# Shaping a nanobody against a Sel1 repeat family protein

The site on this Sel1 repeat family protein, from an unclassified Limnohabitans, posed a mixed chemical problem. Its helices displayed acidic side chains beside aromatic and small nonpolar ones, so a binder had to cover greasy surface without stranding charges away from water.

Target sequence: MRGESITLSPLFQSVPEEIQWHQTDANLGYTKAQHRLGLLYLESAIDAGELYQAYKWLFISVALGNETARYDLVEVNTRLDYDQINEAYQLAEDWFEEKFDEEFERDESSWSLELLKWRFALPLVN

Starting nanobody: DVQLQESGGGLVQAGGSLRLSCAASGSSSFFVLMGWWRQAPGKEREFVARIFQGGRTKLADSVKGRFTISIDSAENTLALQMNRLKPEDTAVYYCFAFLGQNYWGQGTQVTVSS

Folding the sequences together gives this model.
Amino acid sequence: MRGESITLSPLFQSVPEEIQWHQTDANLGYTKAQHRLGLLYLESAIDAGELYQAYKWLFISVALGNETARYDLVEVNTRLDYDQINEAYQLAEDWFEEKFDEEFERDESSWSLELLKWRFALPLVN
Amino acid sequence: DVQLQESGGGLVQAGGSLRLSCAASGSSSFFVLMGWWRQAPGKEREFVARIFQGGRTKLADSVKGRFTISIDSAENTLALQMNRLKPEDTAVYYCFAFLGQNYWGQGTQVTVSS
């Protein structure tokens, strides 16, 4: 097999398999899945598109309150120029726009609490 | 620490116009989005308008064609232009911003008399 240089969870046979596994939870707003997904793209990146995906998911994770992802976001930032950062940020903005526009009942969602609080502009108290 | 300060509210007759402004201070980053929510007496806070940093906007159906949202990204200043105001637009209008958490202003009263 290819000598993968990234840390692969022992539950998976390849980096692409683990990336696919985390997509559902990342899209539901779970910041740990977003963080892991960003790291997988960062560590396996062979072109700018994968760096853009790394930036997207790390940014979303930080934006939803996972400060532990910030160091990894800074790392991706150092590998991109200004125009590339703007392009990668657009991917994160598109994600938030899609979540803002999605119609559903608040109490029936499988979204994370962090994403729900953001989406419905819930008060800071409780 | 981020603080949002609204201004521009007041009393206006139906059919009139107001322009609300919201200045952000203490921010070290660009917000993902900014917007306006409003709350009438005895009602829940409701969405009015939002704008993403990239300029994409959305307005509630009840205000489309009458309200316009804009942002001066150089100064982090959000605006809501409110035209053809109706008595049902009477509410406290709150500035809102999102990055890592939700930030709210203290609100500015808009009262539309018939």

Every structure and outcome here was computed, and none was measured at the bench. Residues are numbered sequentially along each chain, without an antibody scheme.

In the starting model, the binder's CDR2 loop faced the acidic stretch, where Arg50, Arg56 and Lys58 formed salt bridges. Binder Val32 in CDR1 and Leu99 in CDR3 met nonpolar surface. Each mutant was built on and compared with the working design, meaning the best so far.

## p.Phe52Leu + p.Gln53Asp + p.Asn102Gly

Placed in the starting design, these swaps shifted predicted binding unfavorably. Binder Phe52 had rested against target Glu93, Phe96 and Glu97, while Gln53 only grazed the target and CDR3's Asn102 had no stable partner. The mutant could not be placed reliably. Losing the ring or adding an acid near target Glu93 may have been responsible.

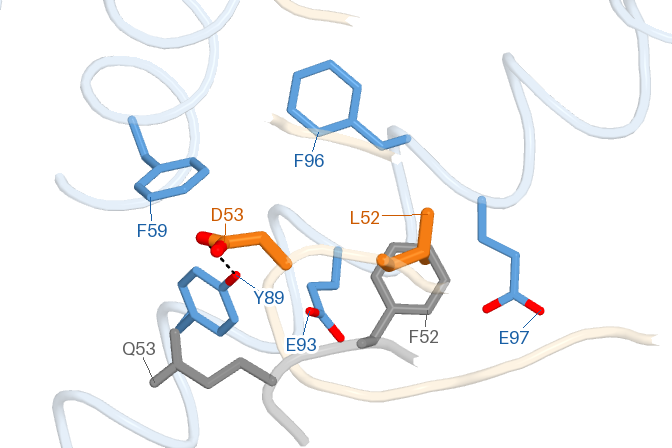
Binder p.Phe52Leu + p.Gln53Asp near target Tyr89, Glu93, Phe96 and Glu97, with old side chains gray, new ones orange and target residues blue. Here and below, any dashes link polar atoms that lie close in one sampled model; the text follows the consensus of the predictions, so the two can differ.

## p.Phe52Lys + p.Gly54Lys + p.Gln101Met

The predicted outcome for this trio was a large loss of affinity. Lysines replaced the binder's Phe52 ring and Gly54, whose backbone had hydrogen-bonded to target Glu93; Gln101 in CDR3 had made no lasting contact. No dependable pose emerged, suggesting that positive charge near an acidic helix was not enough.

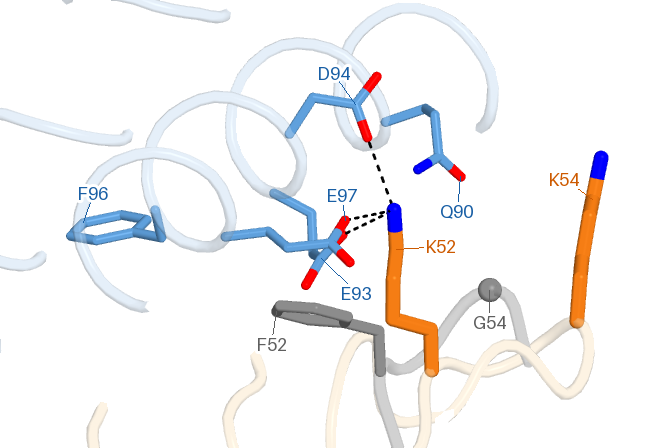
Binder p.Phe52Lys + p.Gly54Lys beside target Glu93, Asp94, Phe96 and Glu97.

## p.Phe96Leu

This mutant was predicted to bind more weakly than the working design. The binder's own Phe96, in CDR3, had held no consistent target contact, yet leucine left the pose uncertain. The contacts did not explain the loss.

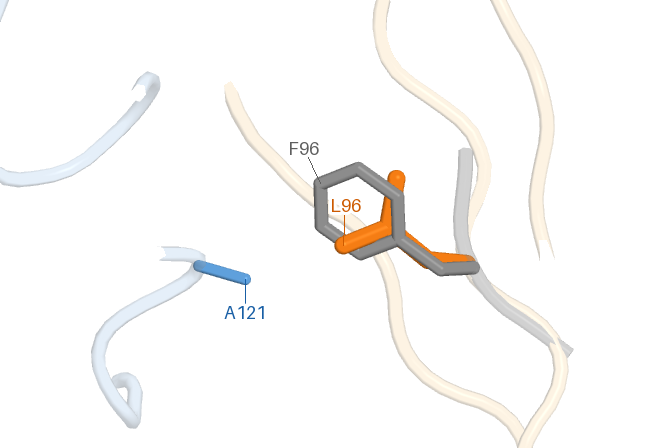
Binder p.Phe96Leu, laid onto the earlier pose, near target Ala121.

## p.Phe52Thr + p.Arg56His + p.Leu99Phe

With these swaps, the modelled complex seemed more loosely bound. Binder Phe52 had lain on the acidic helix, Arg56 had paired with target Asp94 and Glu97, and Leu99 had touched target Ala63. The new arrangement was unresolved. Shorter, mostly neutral histidine would struggle to keep those salt bridges, but no swap could be blamed individually.

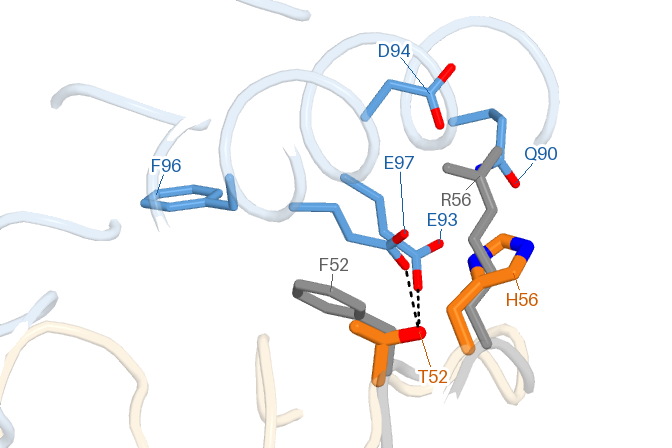
Binder p.Phe52Thr + p.Arg56His with target Glu93, Asp94, Phe96 and Glu97.

## p.Phe52Leu

Under this swap alone, interaction with the target was predicted to be disfavored. The ring's packing against target Glu93, Phe96 and Glu97 gave way to an uncertain pose. Leucine is also hydrophobic, so the broad, flat shape of phenylalanine probably mattered. The starting sequence remained the working design.

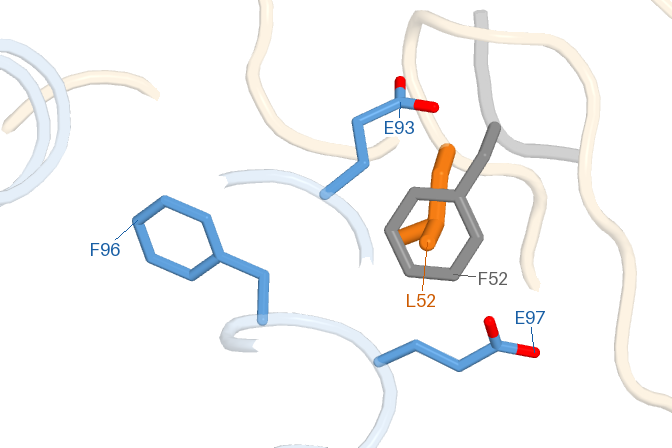
Binder p.Phe52Leu against target Glu93, Phe96 and Glu97.

## p.Val32Ile + p.Leu33Met + p.Gly54Ser

Together, these swaps produced a large favorable shift in predicted binding. In CDR1, Val32 had touched target Phe59 and Phe96, whereas isoleucine met Phe59 and Ala63. Binder Leu33 had lacked a steady partner, but flexible methionine reached target Phe100. Binder Ser54 kept glycine's backbone hydrogen bond to target Glu93 and added one through its hydroxyl, a good donor for a carboxylate.

The pose also moved, bringing binder Arg45 onto target Leu122 and Pro123. Credit could not be divided among the swaps, and all three entered the working design.

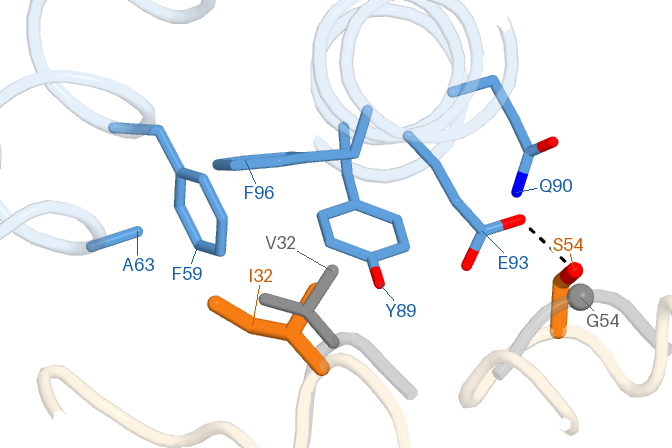
Binder p.Val32Ile + p.Gly54Ser among target Phe59, Ala63, Glu93 and Phe96.

## p.Arg50Leu + p.Ser54Asn + p.Arg56His

For this combination, the prediction was a steep drop in affinity. Binder Arg50 had paired with target Glu97 and leaned on Phe100. Binder Arg56 had bridged to target Glu93, Asp94 and Glu97, and the serine had bonded to Glu93. No trustworthy pose remained, plausibly because the acids lost both arginine partners.

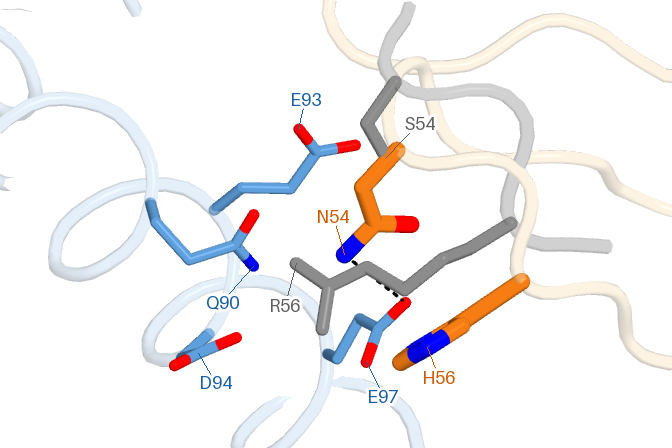
Binder p.Ser54Asn + p.Arg56His near target Gln90, Glu93, Asp94 and Glu97.

## p.Leu99Phe

This mutant was predicted to bind far more strongly than the working design. In the shifted pose, binder Leu99 had no stable contact, while phenylalanine reached target Phe59, Val62 and Ala63. The larger ring apparently covered a nonpolar patch that leucine could not span.

Binder Ile32 also gained target Tyr89 and Glu93, and binder Phe96 gained target Trp118, although binder Arg45 left target Leu122. The swap was carried forward. It had appeared earlier in a losing mutant, where the accompanying swaps or the different background may have hidden its value.

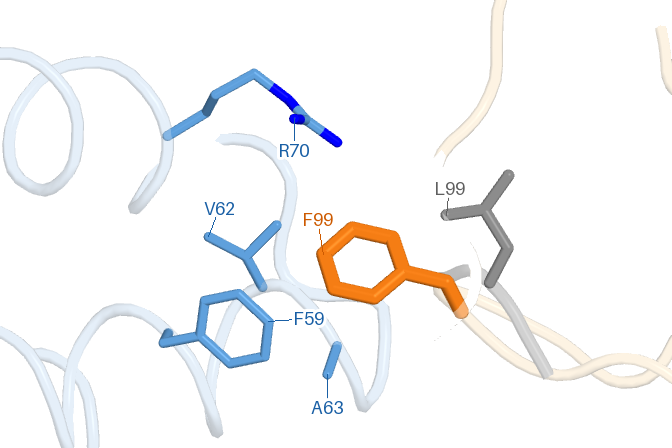
Binder p.Leu99Phe beside target Phe59, Val62, Ala63 and Arg70.

## p.Phe30Arg + p.Phe52Met + p.Ser54Pro

With these swaps, the computed complex seemed much looser. Binder Phe30 in CDR1 had nestled against target Phe59 and Tyr89, while binder Phe52 and Ser54 had engaged the acidic helix. The mutant found no convincing placement. Two rings were gone, and proline has neither a backbone NH nor a hydroxyl to offer target Glu93, so each swap could have contributed.

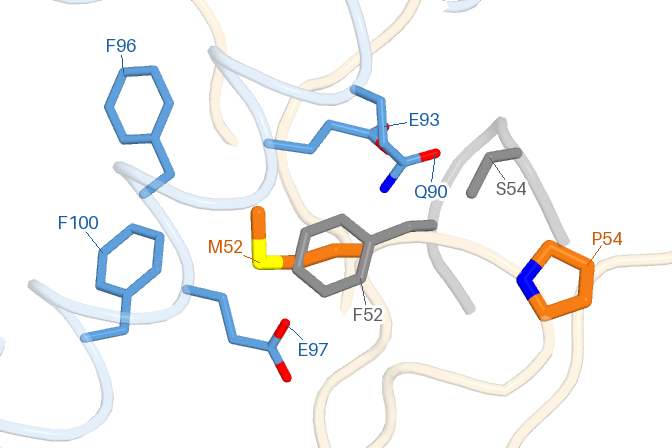
Binder p.Phe52Met + p.Ser54Pro with target Glu93, Phe96, Glu97 and Phe100.

## p.Phe98Ile

Binding was predicted to be strongly disfavored under this swap. Binder Phe98 in CDR3 had sat among target Ala63, Leu64, Phe96 and Trp118, and isoleucine gave no reliable pose. A smaller, branched side chain probably could not bridge those separate parts of the target.

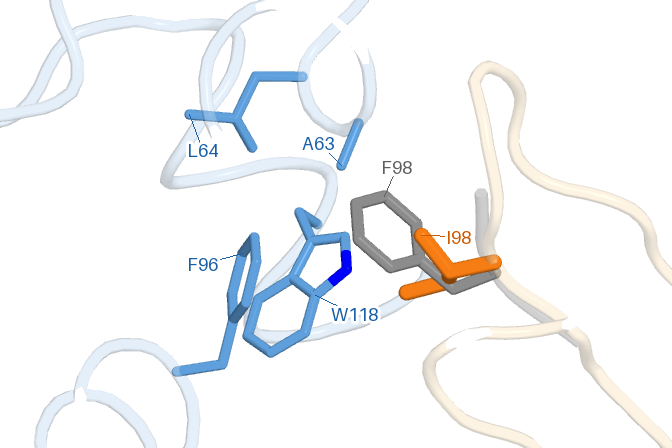
Binder p.Phe98Ile amid target Ala63, Leu64, Phe96 and Trp118.

## p.Ser54Asp + p.Phe98Val + p.Phe99Leu

Introduced into the working design, these swaps shifted predicted binding sharply for the worse. They shrank the two CDR3 rings covering the surface around target Ala63 and put an acid where serine had bonded to target Glu93. The pose became indeterminate, with lost packing and charge repulsion both plausible causes.

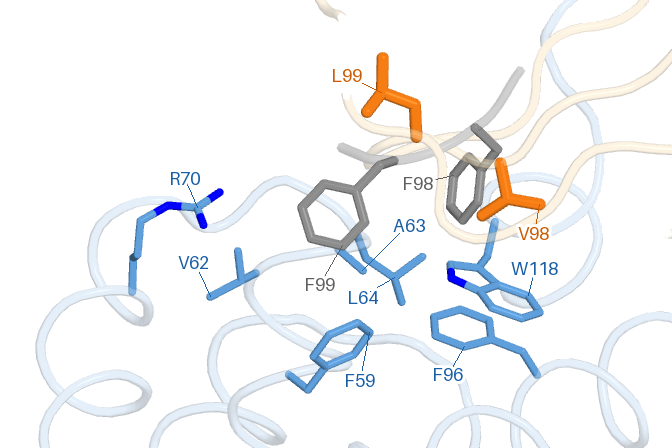
Binder p.Phe98Val + p.Phe99Leu near target Phe59, Ala63, Leu64 and Trp118.

## p.Ile32Leu + p.Phe52Asn + p.Gln101Ile

The computed result for this set was a large loss of affinity. Binder Leu32 kept target Tyr89 and Phe96 but lost Glu93. Binder Asn52 hydrogen-bonded to target Glu93 and Glu97, giving up the ring's contact with Phe96. Binder Ile101 reached target Leu124, where glutamine had merely brushed Ala63.

Despite some new contacts elsewhere, binder Met33 and Trp37 left target Phe100, and binder Phe96 left target Trp118. The added hydrogen bonds apparently did not repay the lost packing.

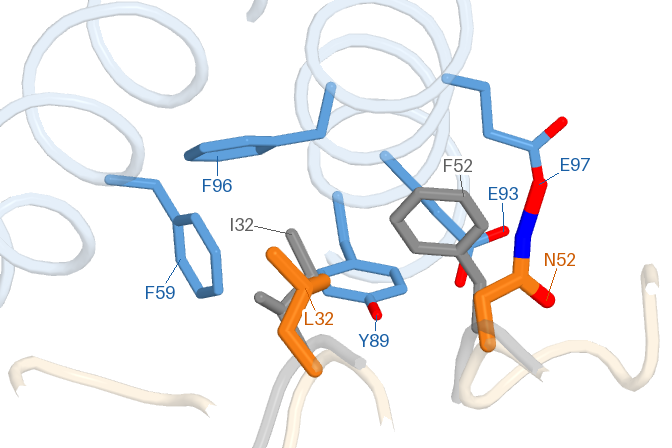
Binder p.Ile32Leu + p.Phe52Asn with target Tyr89, Glu93, Phe96 and Glu97.

## p.Phe30Leu

This mutant was expected to bind far more weakly than the working design. Leucine retained target Phe59 but lost Tyr89, which also slipped from binder Ile32. The ring therefore seemed to hold CDR1 against both target aromatics.

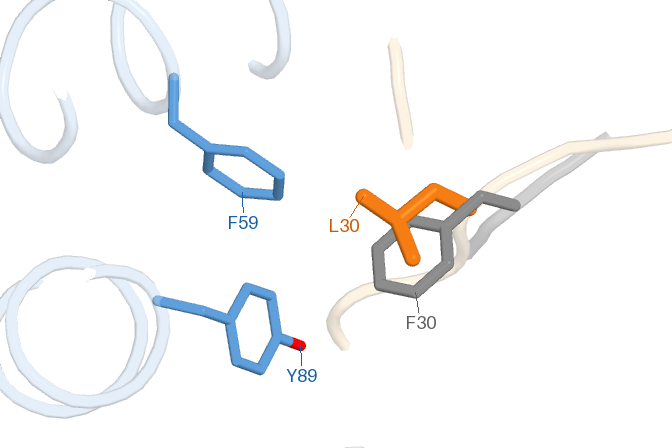
Binder p.Phe30Leu beside target Phe59 and Tyr89.

## p.Lys58Glu

With this charge reversal, the modelled complex seemed far less tightly bound. Binder Lys58 had lain along target Phe100 and formed a salt bridge with Asp101. Glutamate yielded no credible pose, most likely because attraction became repulsion.

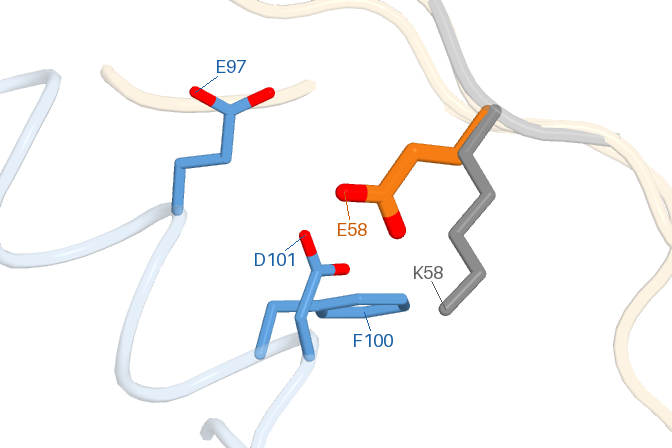
Binder p.Lys58Glu, laid onto the earlier pose, near target Glu97, Phe100 and Asp101.

## p.Ile32Val + p.Phe96Tyr + p.Phe98Tyr

Under these swaps, the predicted interaction was heavily disfavored. Binder Val32 touched target Phe59 and Phe96 but lost Tyr89 and Glu93. Binder Tyr96 kept target Ala121 and lost Trp118. Binder Tyr98 hydrogen-bonded to the backbone of target Ala63 and retained Leu64 and Trp118, but not Phe96. The salt bridge from binder Arg50 to target Asp101 also disappeared. Hydroxyls may have fitted this nonpolar region poorly, though their effect could not be separated from the valine's.

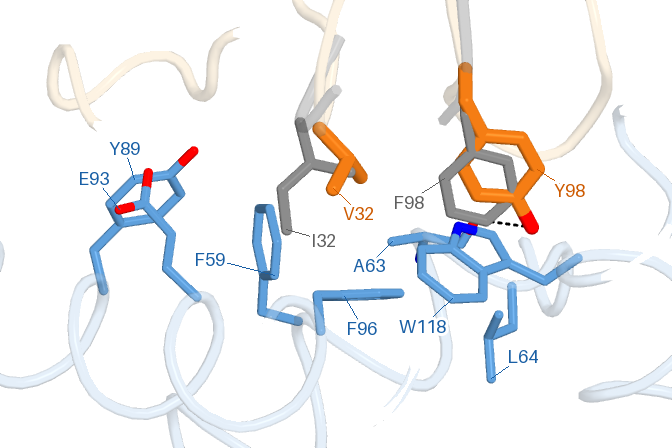
Binder p.Ile32Val + p.Phe98Tyr among target Phe59, Ala63, Tyr89, Phe96 and Trp118.

## p.Gln53Val + p.Arg56Gly + p.Asn102Tyr

These swaps caused a large unfavorable shift in predicted binding. Binder Val53 preserved the backbone hydrogen bond to target Glu93, but Gly56 forfeited arginine's salt bridges to target Glu93, Asp94 and Glu97. Binder Tyr102 traded a hydrogen bond with the backbone of target Lys117 for packing against Leu116. The pose moved, making some new contacts but taking framework Trp37 and Phe47 off target Phe100. The missing arginine was a likely contributor, and the working design stood.

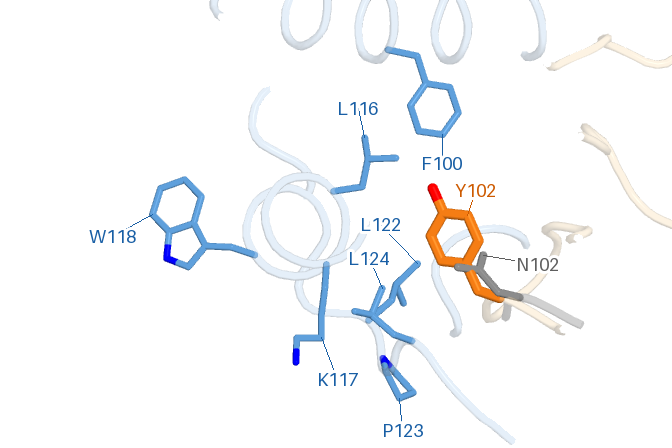
Binder p.Asn102Tyr near target Leu116, Lys117 and Trp118.

## The resulting design

The best design carried p.Val32Ile + p.Leu33Met + p.Gly54Ser + p.Leu99Phe. It had a confidently modelled interface and was predicted to bind far better than the start.

Final sequence: DVQLQESGGGLVQAGGSLRLSCAASGSSSFFIMMGWWRQAPGKEREFVARIFQSGRTKLADSVKGRFTISIDSAENTLALQMNRLKPEDTAVYYCFAFFGQNYWGQGTQVTVSS

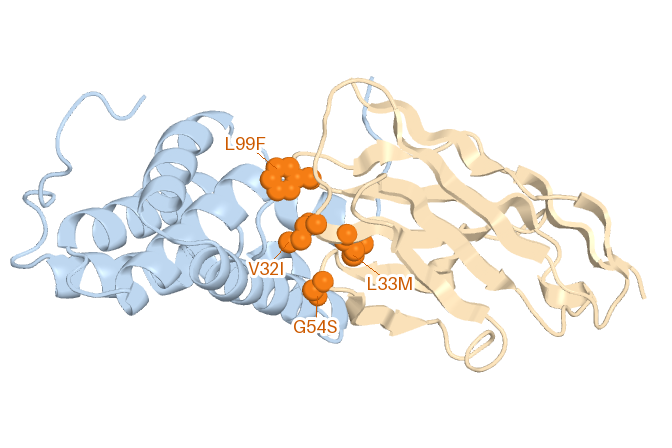
The whole final complex, with the target pale blue, the binder pale orange and side chains that differ from the start as orange spheres.

## What this target wanted

The predictions favored phenylalanine at binder positions 30, 52, 96, 98 and 99, and at each a single-swap comparison preferred it to leucine or isoleucine. They also favored positive Arg50, Arg56 and Lys58 facing target Glu93, Asp94, Glu97 and Asp101, although only position 58 was tested alone. Nonpolar Ile32 and Met33 and the small donor Ser54 were favored as a group, while the binder's framework Trp37 and Phe47 helped cover target Phe100.

The predictions argued against shrinking the rings, exchanging them for polar groups, removing the arginines or placing acids in CDR2. They favored a binder that laid aromatic rings across the nonpolar surface and met the neighboring acids with long, positively charged side chains.